Student: The target is a response regulator receiver domain-containing protein from Roseobacteraceae, possibly just one domain of it, and the binder is a nanobody.

Target sequence: MANDLAGRTVLLVEDEFLVRLDLSWLLEEHGATVVSAGDLAEGLGHADGAWDVALLDVRLPDGDVFPLAEKLAERSVPLVFHSGHARLERLQRRFPGATILAKPSRNEVLVRTLASQAV

Starting nanobody: QVKLEESGGGLVQAGGSLRLSCAASERASSLYGAAWFRQAPGAEREFVAVINWSSGSTYYADSVKGRFTISRDNAKVTVYLQMNNLKREDTAVYFCAVRLRSEDYYFSEDLLYWGQGTQVTVSS

Folding the sequences together gives this model.
């Protein structure tokens, strides 16, 4: 598991500060460079960056993540939705190539999923 | 159950300095991170500073950058907040928080512990 994300750049969008911090530290421990955002507006400011994979919370304080996810998908950035929401069918319909992870996920599952999806 | 013992608060004149301490009852190897939050009367609790226990990496709220420094002592299992150039708006109850490392999960509410808080009052 160590360095599974070496050389990868991850866009992380997560509204809860402590969760965002924990995820950033976990991914960095595995070699990733992490750029994070706490809401949709901040995330949209990063939409044009060079991302190997995006880890996206679905519900954000300023709206659902879908506008950002659409921009990233247009640029062929792999998407991993990270959600505590039980009804994920709308996500799969709208973003059929995306991976969906339930909150909470085990550390090794989260890291392995991101590594497998990174371009 | 983690026990946190905060100290170092008090009354200080504007421009002065204080150092807060928070000793944790856990072994240092159990800690993932430590943080300081504060709450002024009638306000919501706000983030001040955080430190990654193993790497020492830090992050600060914009309002305290350049004036406050978070640090830790691994042997004493203690986190510190050095507060310099204090202003009236820094008056608040300051809370220590620690985050225990989860071997299996990146986040668990059961791994976040809060101190009882220490009062910092900055006078003119």
């Amino acid at each position: 598991m160590a360095n599974d994300l070496a050389g990868r750049t991850v866009l992380l969008v997560e509204d809860e500060f402590l969760v965002r911090l924990d995820l950033s530290w976990l991914l960095e421990e595995h070699g990733a460079t992490v750029v994070s955002a706490g809401d949709l507006a901040e995330g949209l400011g990063h939409a044009d960056g060079a991302w190997d994979v995006a880890l996206l919370d679905v519900r954000l304080p300023d709206g659902d993540v879908f506008p950002l996810a659409e921009k990233l998908a247009e640029r062929s950035v792999p998407l991993v939705f990270h959600s505590g929401h039980a009804r994920l069918e709308r996500l799969q319909r709208r973003f059929p190539g995306a991976t969906i992870l339930a909150k909470p996920s085990r550390n090794e599952v989260l890291v392995r999923t991101l590594a497998s999806q990174a371009v | 159950q983690v026990k946190l013992e905060e100290s170092g608060g008090g009354l200080v004149q504007a421009g002065g300095s204080l150092r807060l301490s928070c000793a944790a009852s856990e072994r240092a190897s159990s800690l993932y991170g430590a943080a300081w939050f504060r709450q002024a009367p009638g306000a919501e609790r706000e983030f001040v500073a955080v430190i990654n226990w193993s790497s020492g990496s830090t992050y600060y709220a914009d309002s305290v950058k350049g004036r406050f420094t978070i640090s830790r002592d691994n042997a004493k299992v203690t986190v510190y907040l050095q507060m310099n150039n204090l202003k009236r708006e820094d008056t608040a109850v300051y809370f220590c928080a620690v985050r225990l490392r989860s071997e299996d999960y990146y986040f668990s509410e059961d791994l976040l512990y809060w101190g009882q808080g220490t009062q910092v009052t900055v006078s003119s």

Where on the target does the nanobody sit?

Tutor: On a mostly helical surface. It offers hydrophobic residues such as Phe17, Leu21, Trp25 and Leu26, the acidic Asp22 and Glu29, and a stretch running through Ser105, Arg106 and Asn107. Numbering is sequential along each chain, without an antibody scheme. The structures here are computed models, so every effect on binding is a prediction, not a measurement.

Student: How does the mutation D104F, in the nanobody's CDR3, fare?

Tutor: Predicted binding is stronger, and this mutant becomes the running best. Asp104 forms a salt bridge with target Arg106 and a backbone hydrogen bond with Asn107. Phe104 instead packs against Ser105 and Arg106, while binder Glu103 takes over both polar contacts. The loop probably benefits by adding aromatic packing while keeping those links, although binder Tyr105 and Tyr106 also shift their contacts.

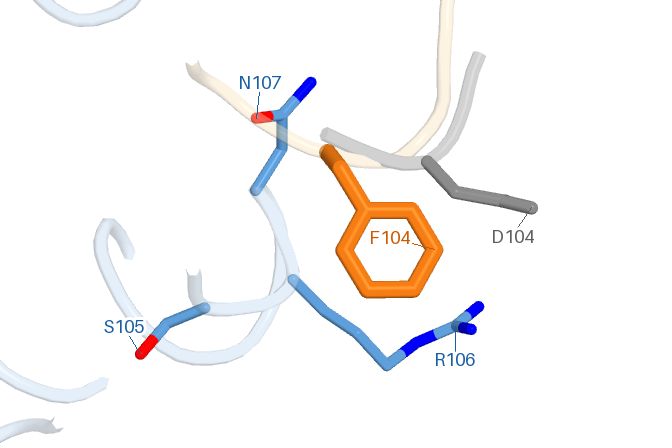
D104F near target Ser105, Arg106 and Asn107, with the old side chain gray, the new one orange and target residues blue. Here and below, any dashes link polar atoms that lie close in one sampled model; the text goes by what most predictions agree on, which may be fewer bonds.

Student: What about F107L, further along CDR3?

Tutor: The calculation is essentially indifferent, so Phe107 stays. The phenylalanine lies against target Leu18 and Asp22, with a backbone hydrogen bond to the latter, whereas leucine touches target Pro104. One set of contacts seems about as useful as the other.

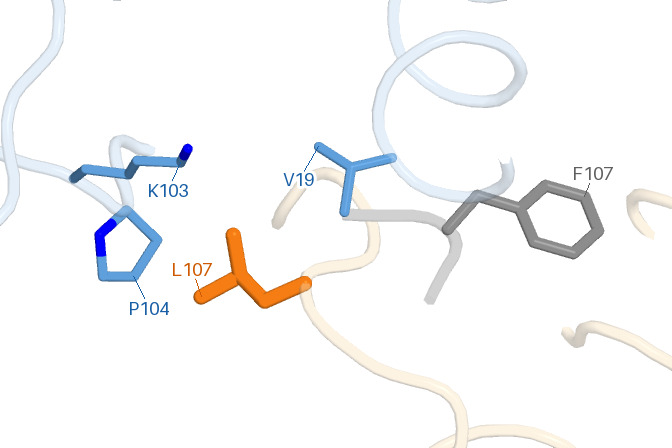
F107L with target Val19, Lys103 and Pro104, the old binder laid onto the new pose.

Student: And V50W in CDR2?

Tutor: It is predicted to destabilize the complex severely, and is dropped. Val50 rests against target Trp25. With tryptophan, the model finds no reliable placement for the nanobody, so there are no new contacts to interpret. A plausible reading is that the large indole cannot fit where the compact valine does.

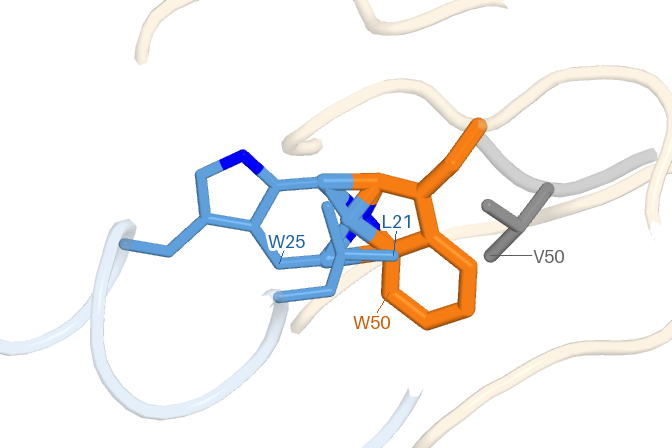
V50W with target Leu21 and Trp25.

Student: What does F104Y do?

Tutor: It ties with the running best by the score, and Phe104 remains. Either ring packs against target Ser105 and Arg106, and the added hydroxyl finds no partner on the target. Binder Tyr105 loses touch with target Pro104, and binder Tyr106 with Val19, at no evident cost. The ring appears to be the useful part.

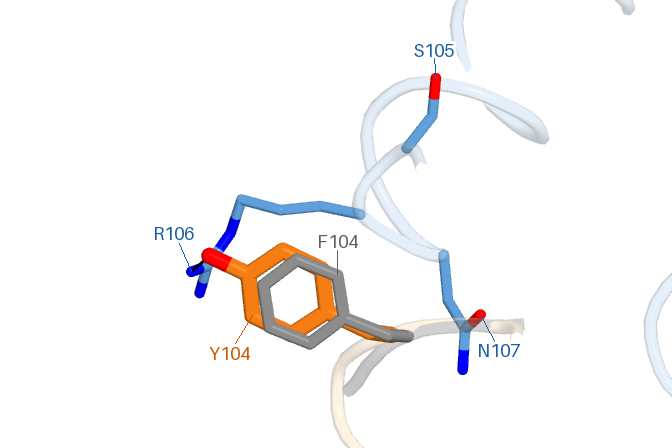
F104Y with target Ser105, Arg106 and Asn107.

Student: Suppose the neighboring charge is reversed, with E103K?

Tutor: Predicted binding is about the same, so Glu103 is kept. Its salt bridge with target Arg106 gives way to two positive charges close together, which would ordinarily repel. The backbone hydrogen bond with Asn107 survives, however. Perhaps the main chain matters more here than the charge.

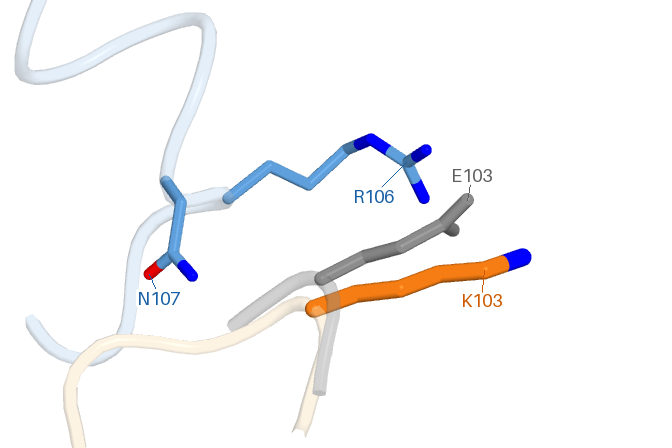
E103K with target Arg106 and Asn107.

Student: How does Y32W in CDR1 compare?

Tutor: The calculation favors it, and it joins Phe104 in the running best. Tyr32 packs against target Trp25 and hydrogen bonds to the backbone of Asp22 and Leu26. Trp32 hydrogen bonds to Asp22 and spreads across Trp25, Leu26 and Glu29. The broader ring likely covers more of the helix while still offering a donor, outweighing the loss of contacts from binder Tyr105 and Tyr106.

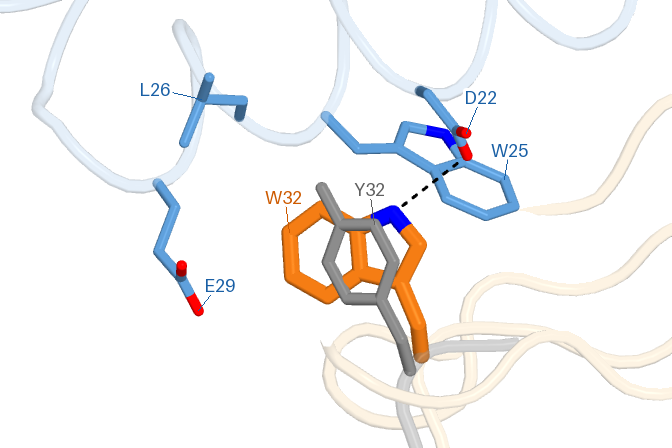
Y32W with target Asp22, Trp25, Leu26 and Glu29.

Student: What happens with N52R in CDR2?

Tutor: The mutation is computed to be roughly neutral, and Asn52 stays. Both residues lie against target Trp25. Arginine adds a hydrogen bond to that residue's backbone and a salt bridge with Glu28, and binder Phe104 picks up target Pro104. The extra contacts bring no clear gain, possibly because ordering and desolvating a long, charged side chain has its own cost.

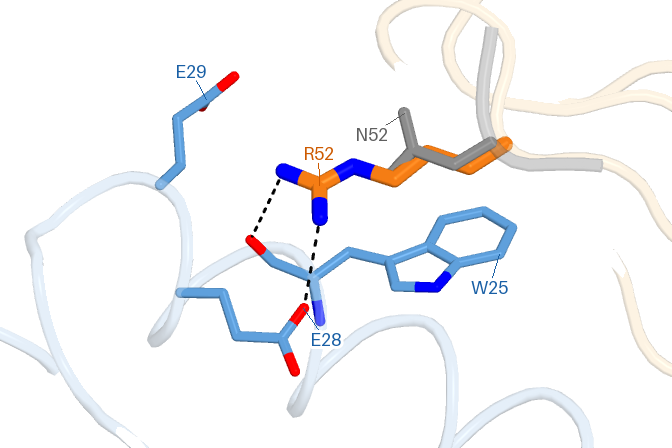
N52R with target Trp25, Glu28 and Glu29.

Student: Back in CDR3, what is the effect of Y105F?

Tutor: It is neither favored nor disfavored, leaving Tyr105 in place. The tyrosine packs against target Leu23, His82, Ser105 and Leu110, and hydrogen bonds to His82. Phenylalanine gives up that bond and trades Ser105 for Leu26, while retaining the backbone hydrogen bond to Asn107. The hydroxyl looks dispensable on this largely hydrophobic patch.

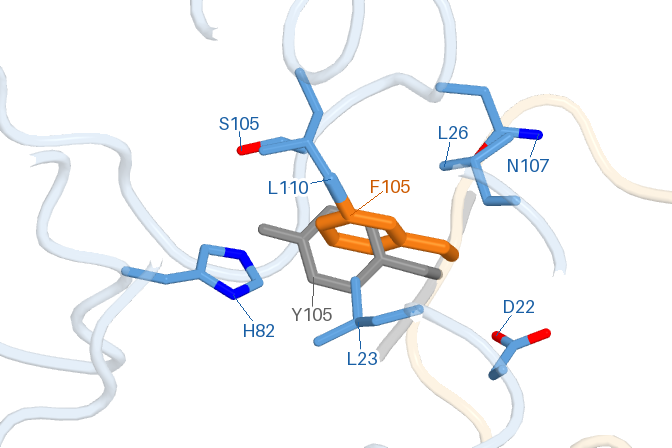
Y105F with target Asp22, Leu23, Leu26, His82, Ser105, Asn107 and Leu110.

Student: What if CDR2 carries N52Y?

Tutor: Predicted binding is much weaker, and the mutant is set aside. Tyrosine packs against target Trp25 just as asparagine does, so the contacts do not explain the drop. Since the long arginine is tolerated, size alone is an unlikely cause, though a rigid ring may be harder to accommodate.

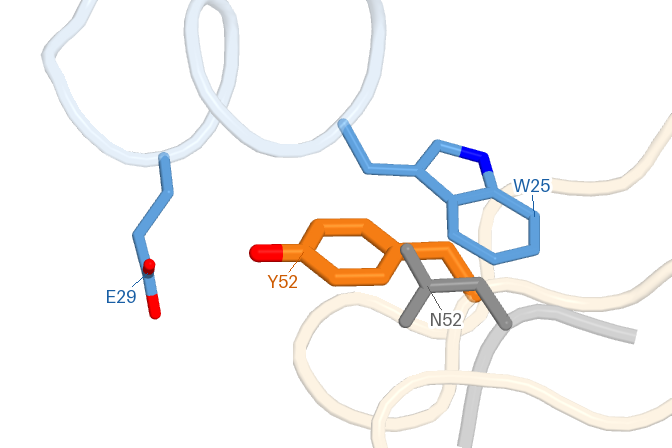
N52Y with target Trp25 and Glu29.

Student: And N52L at the same position?

Tutor: This mutant is far inferior by the score, so Asn52 stays again. Leucine also touches target Trp25, and the contacts reveal no reason for the loss. It is close to asparagine in size, though. Taken together, the variants suggest that this position suits a strongly polar side chain better than a largely hydrophobic one.

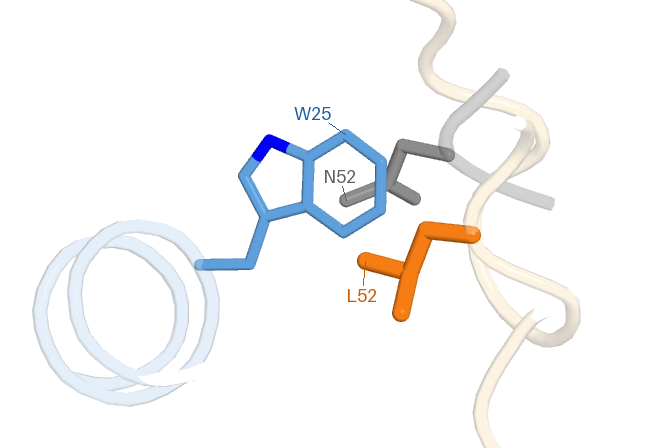
N52L with target Trp25.

Student: Where does Y59L, also in CDR2, come out?

Tutor: It is predicted to stabilize the complex, and is carried forward with Trp32 and Phe104. Tyrosine and leucine both pack against target Phe17, while binder Tyr105 loses contact with target Ser105 and Leu110. Nothing there accounts for the gain. Leucine may simply fit more comfortably against the Phe17 ring, but that is an inference.

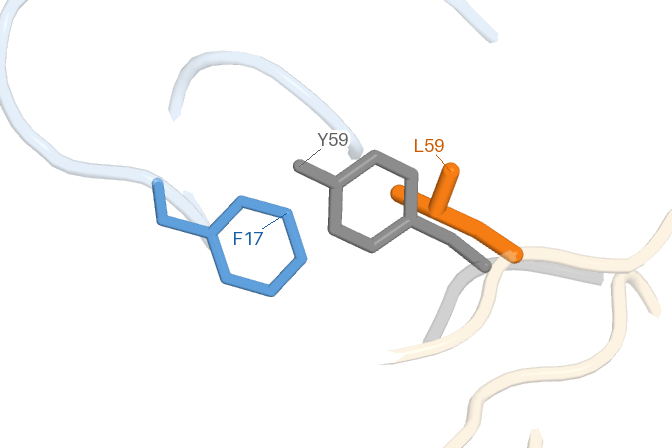
Y59L with target Phe17.

Student: What does F107L do in this new background?

Tutor: Again, predicted binding hardly changes, and Phe107 is retained. Here the phenylalanine only grazes target Val19, while leucine reaches Pro104. Binder Tyr105 regains target Ser105 and Leu110, and binder Tyr106 makes a backbone hydrogen bond to Asp22. With a tie in both backgrounds, position 107 seems not to depend on an aromatic ring.

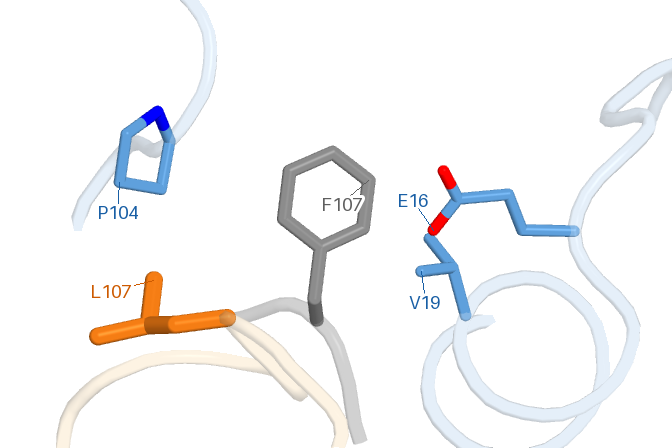
F107L with target Glu16, Val19 and Pro104.

Student: How about R101H in CDR3?

Tutor: That is computed to be unfavorable, so Arg101 stays. Arginine forms a salt bridge with target Glu29, whereas histidine makes no consistent contact with the target. Being shorter and mostly uncharged at neutral pH, it probably supplies neither the reach nor the charge that the glutamate calls for.

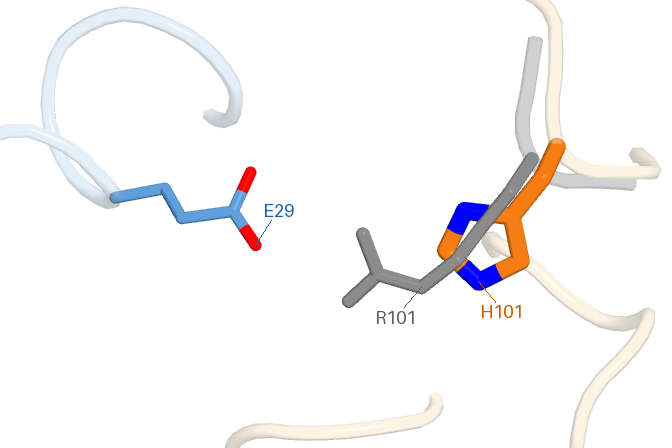
R101H with target Glu29.

Student: What comes of Y105W?

Tutor: By the score it is level with the running best, which keeps Tyr105. In this background the tyrosine's only steady contact is its backbone hydrogen bond to target Asn107. Tryptophan preserves that, packs against target Leu23, His82, Lys103, Ser105 and Leu110, and hydrogen bonds to the backbone of Ser105. Why this brings no gain is unclear, but all the aromatics tried here share the Asn107 bond and fare alike.

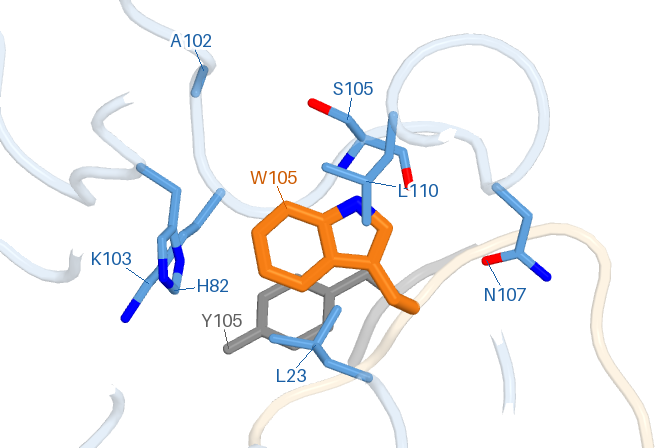
Y105W with target Leu23, His82, Ala102, Lys103, Ser105, Asn107 and Leu110.

Student: And W32N in CDR1?

Tutor: The calculation strongly disfavors it, and Trp32 stays. Asparagine still hydrogen bonds to target Asp22 and touches Trp25, but no longer reaches Leu26 or Glu29. Binder Tyr105 gains contact with Leu110, which does not compensate. The ranking of tryptophan over tyrosine, with asparagine well below tryptophan, suggests that broad ring coverage matters beyond the hydrogen bond.

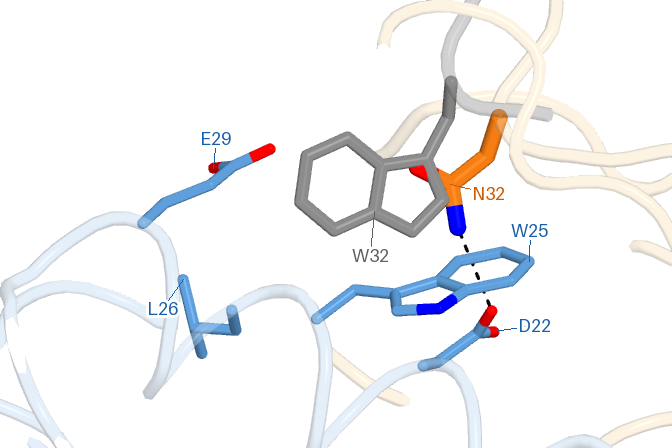
W32N with target Asp22, Trp25, Leu26 and Glu29.

Student: Which design is best overall?

Tutor: The one combining Y32W, Y59L and D104F. Its predicted binding is much stronger than that of the starting nanobody, although confidence in the modeled interface is only moderate.

Final nanobody: QVKLEESGGGLVQAGGSLRLSCAASERASSLWGAAWFRQAPGAEREFVAVINWSSGSTLYADSVKGRFTISRDNAKVTVYLQMNNLKREDTAVYFCAVRLRSEFYYFSEDLLYWGQGTQVTVSS

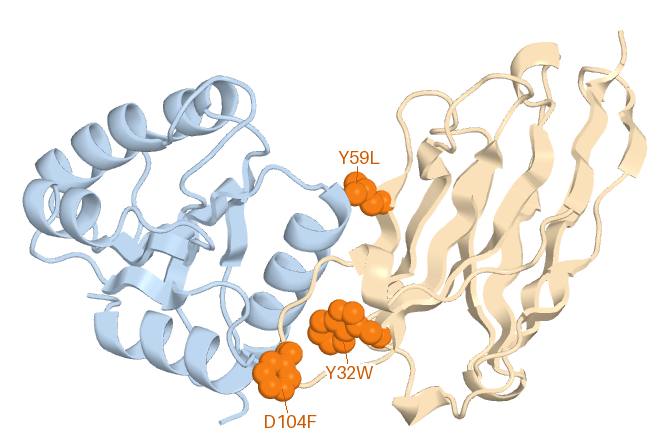
The whole final complex, with the target pale blue, the binder pale orange and side chains that differ from the start as orange spheres.

Student: So what does this target want from a binder?

Tutor: Along the helix bearing target Asp22, Trp25 and Glu29, the predictions favor a broad aromatic with a hydrogen bond donor at binder position 32, and arginine at 101 to pair with Glu29. Beside Trp25, they favor compact valine at 50 and a strongly polar residue at 52. Against target Phe17, leucine at 59 is preferred to tyrosine. Binder Phe47 also meets Phe17, and Arg99 pairs with Asp22, but neither is tested by mutation.

Around target Ser105, Arg106 and Asn107, the predictions favor phenylalanine or tyrosine at binder position 104, in a loop whose backbone hydrogen bonds to Asn107. Binder positions 103, 105 and 107 tolerate the replacements tried. The choices to avoid, by the calculation, are tryptophan at 50, leucine or tyrosine at 52, histidine at 101, and a small side chain such as asparagine at 32.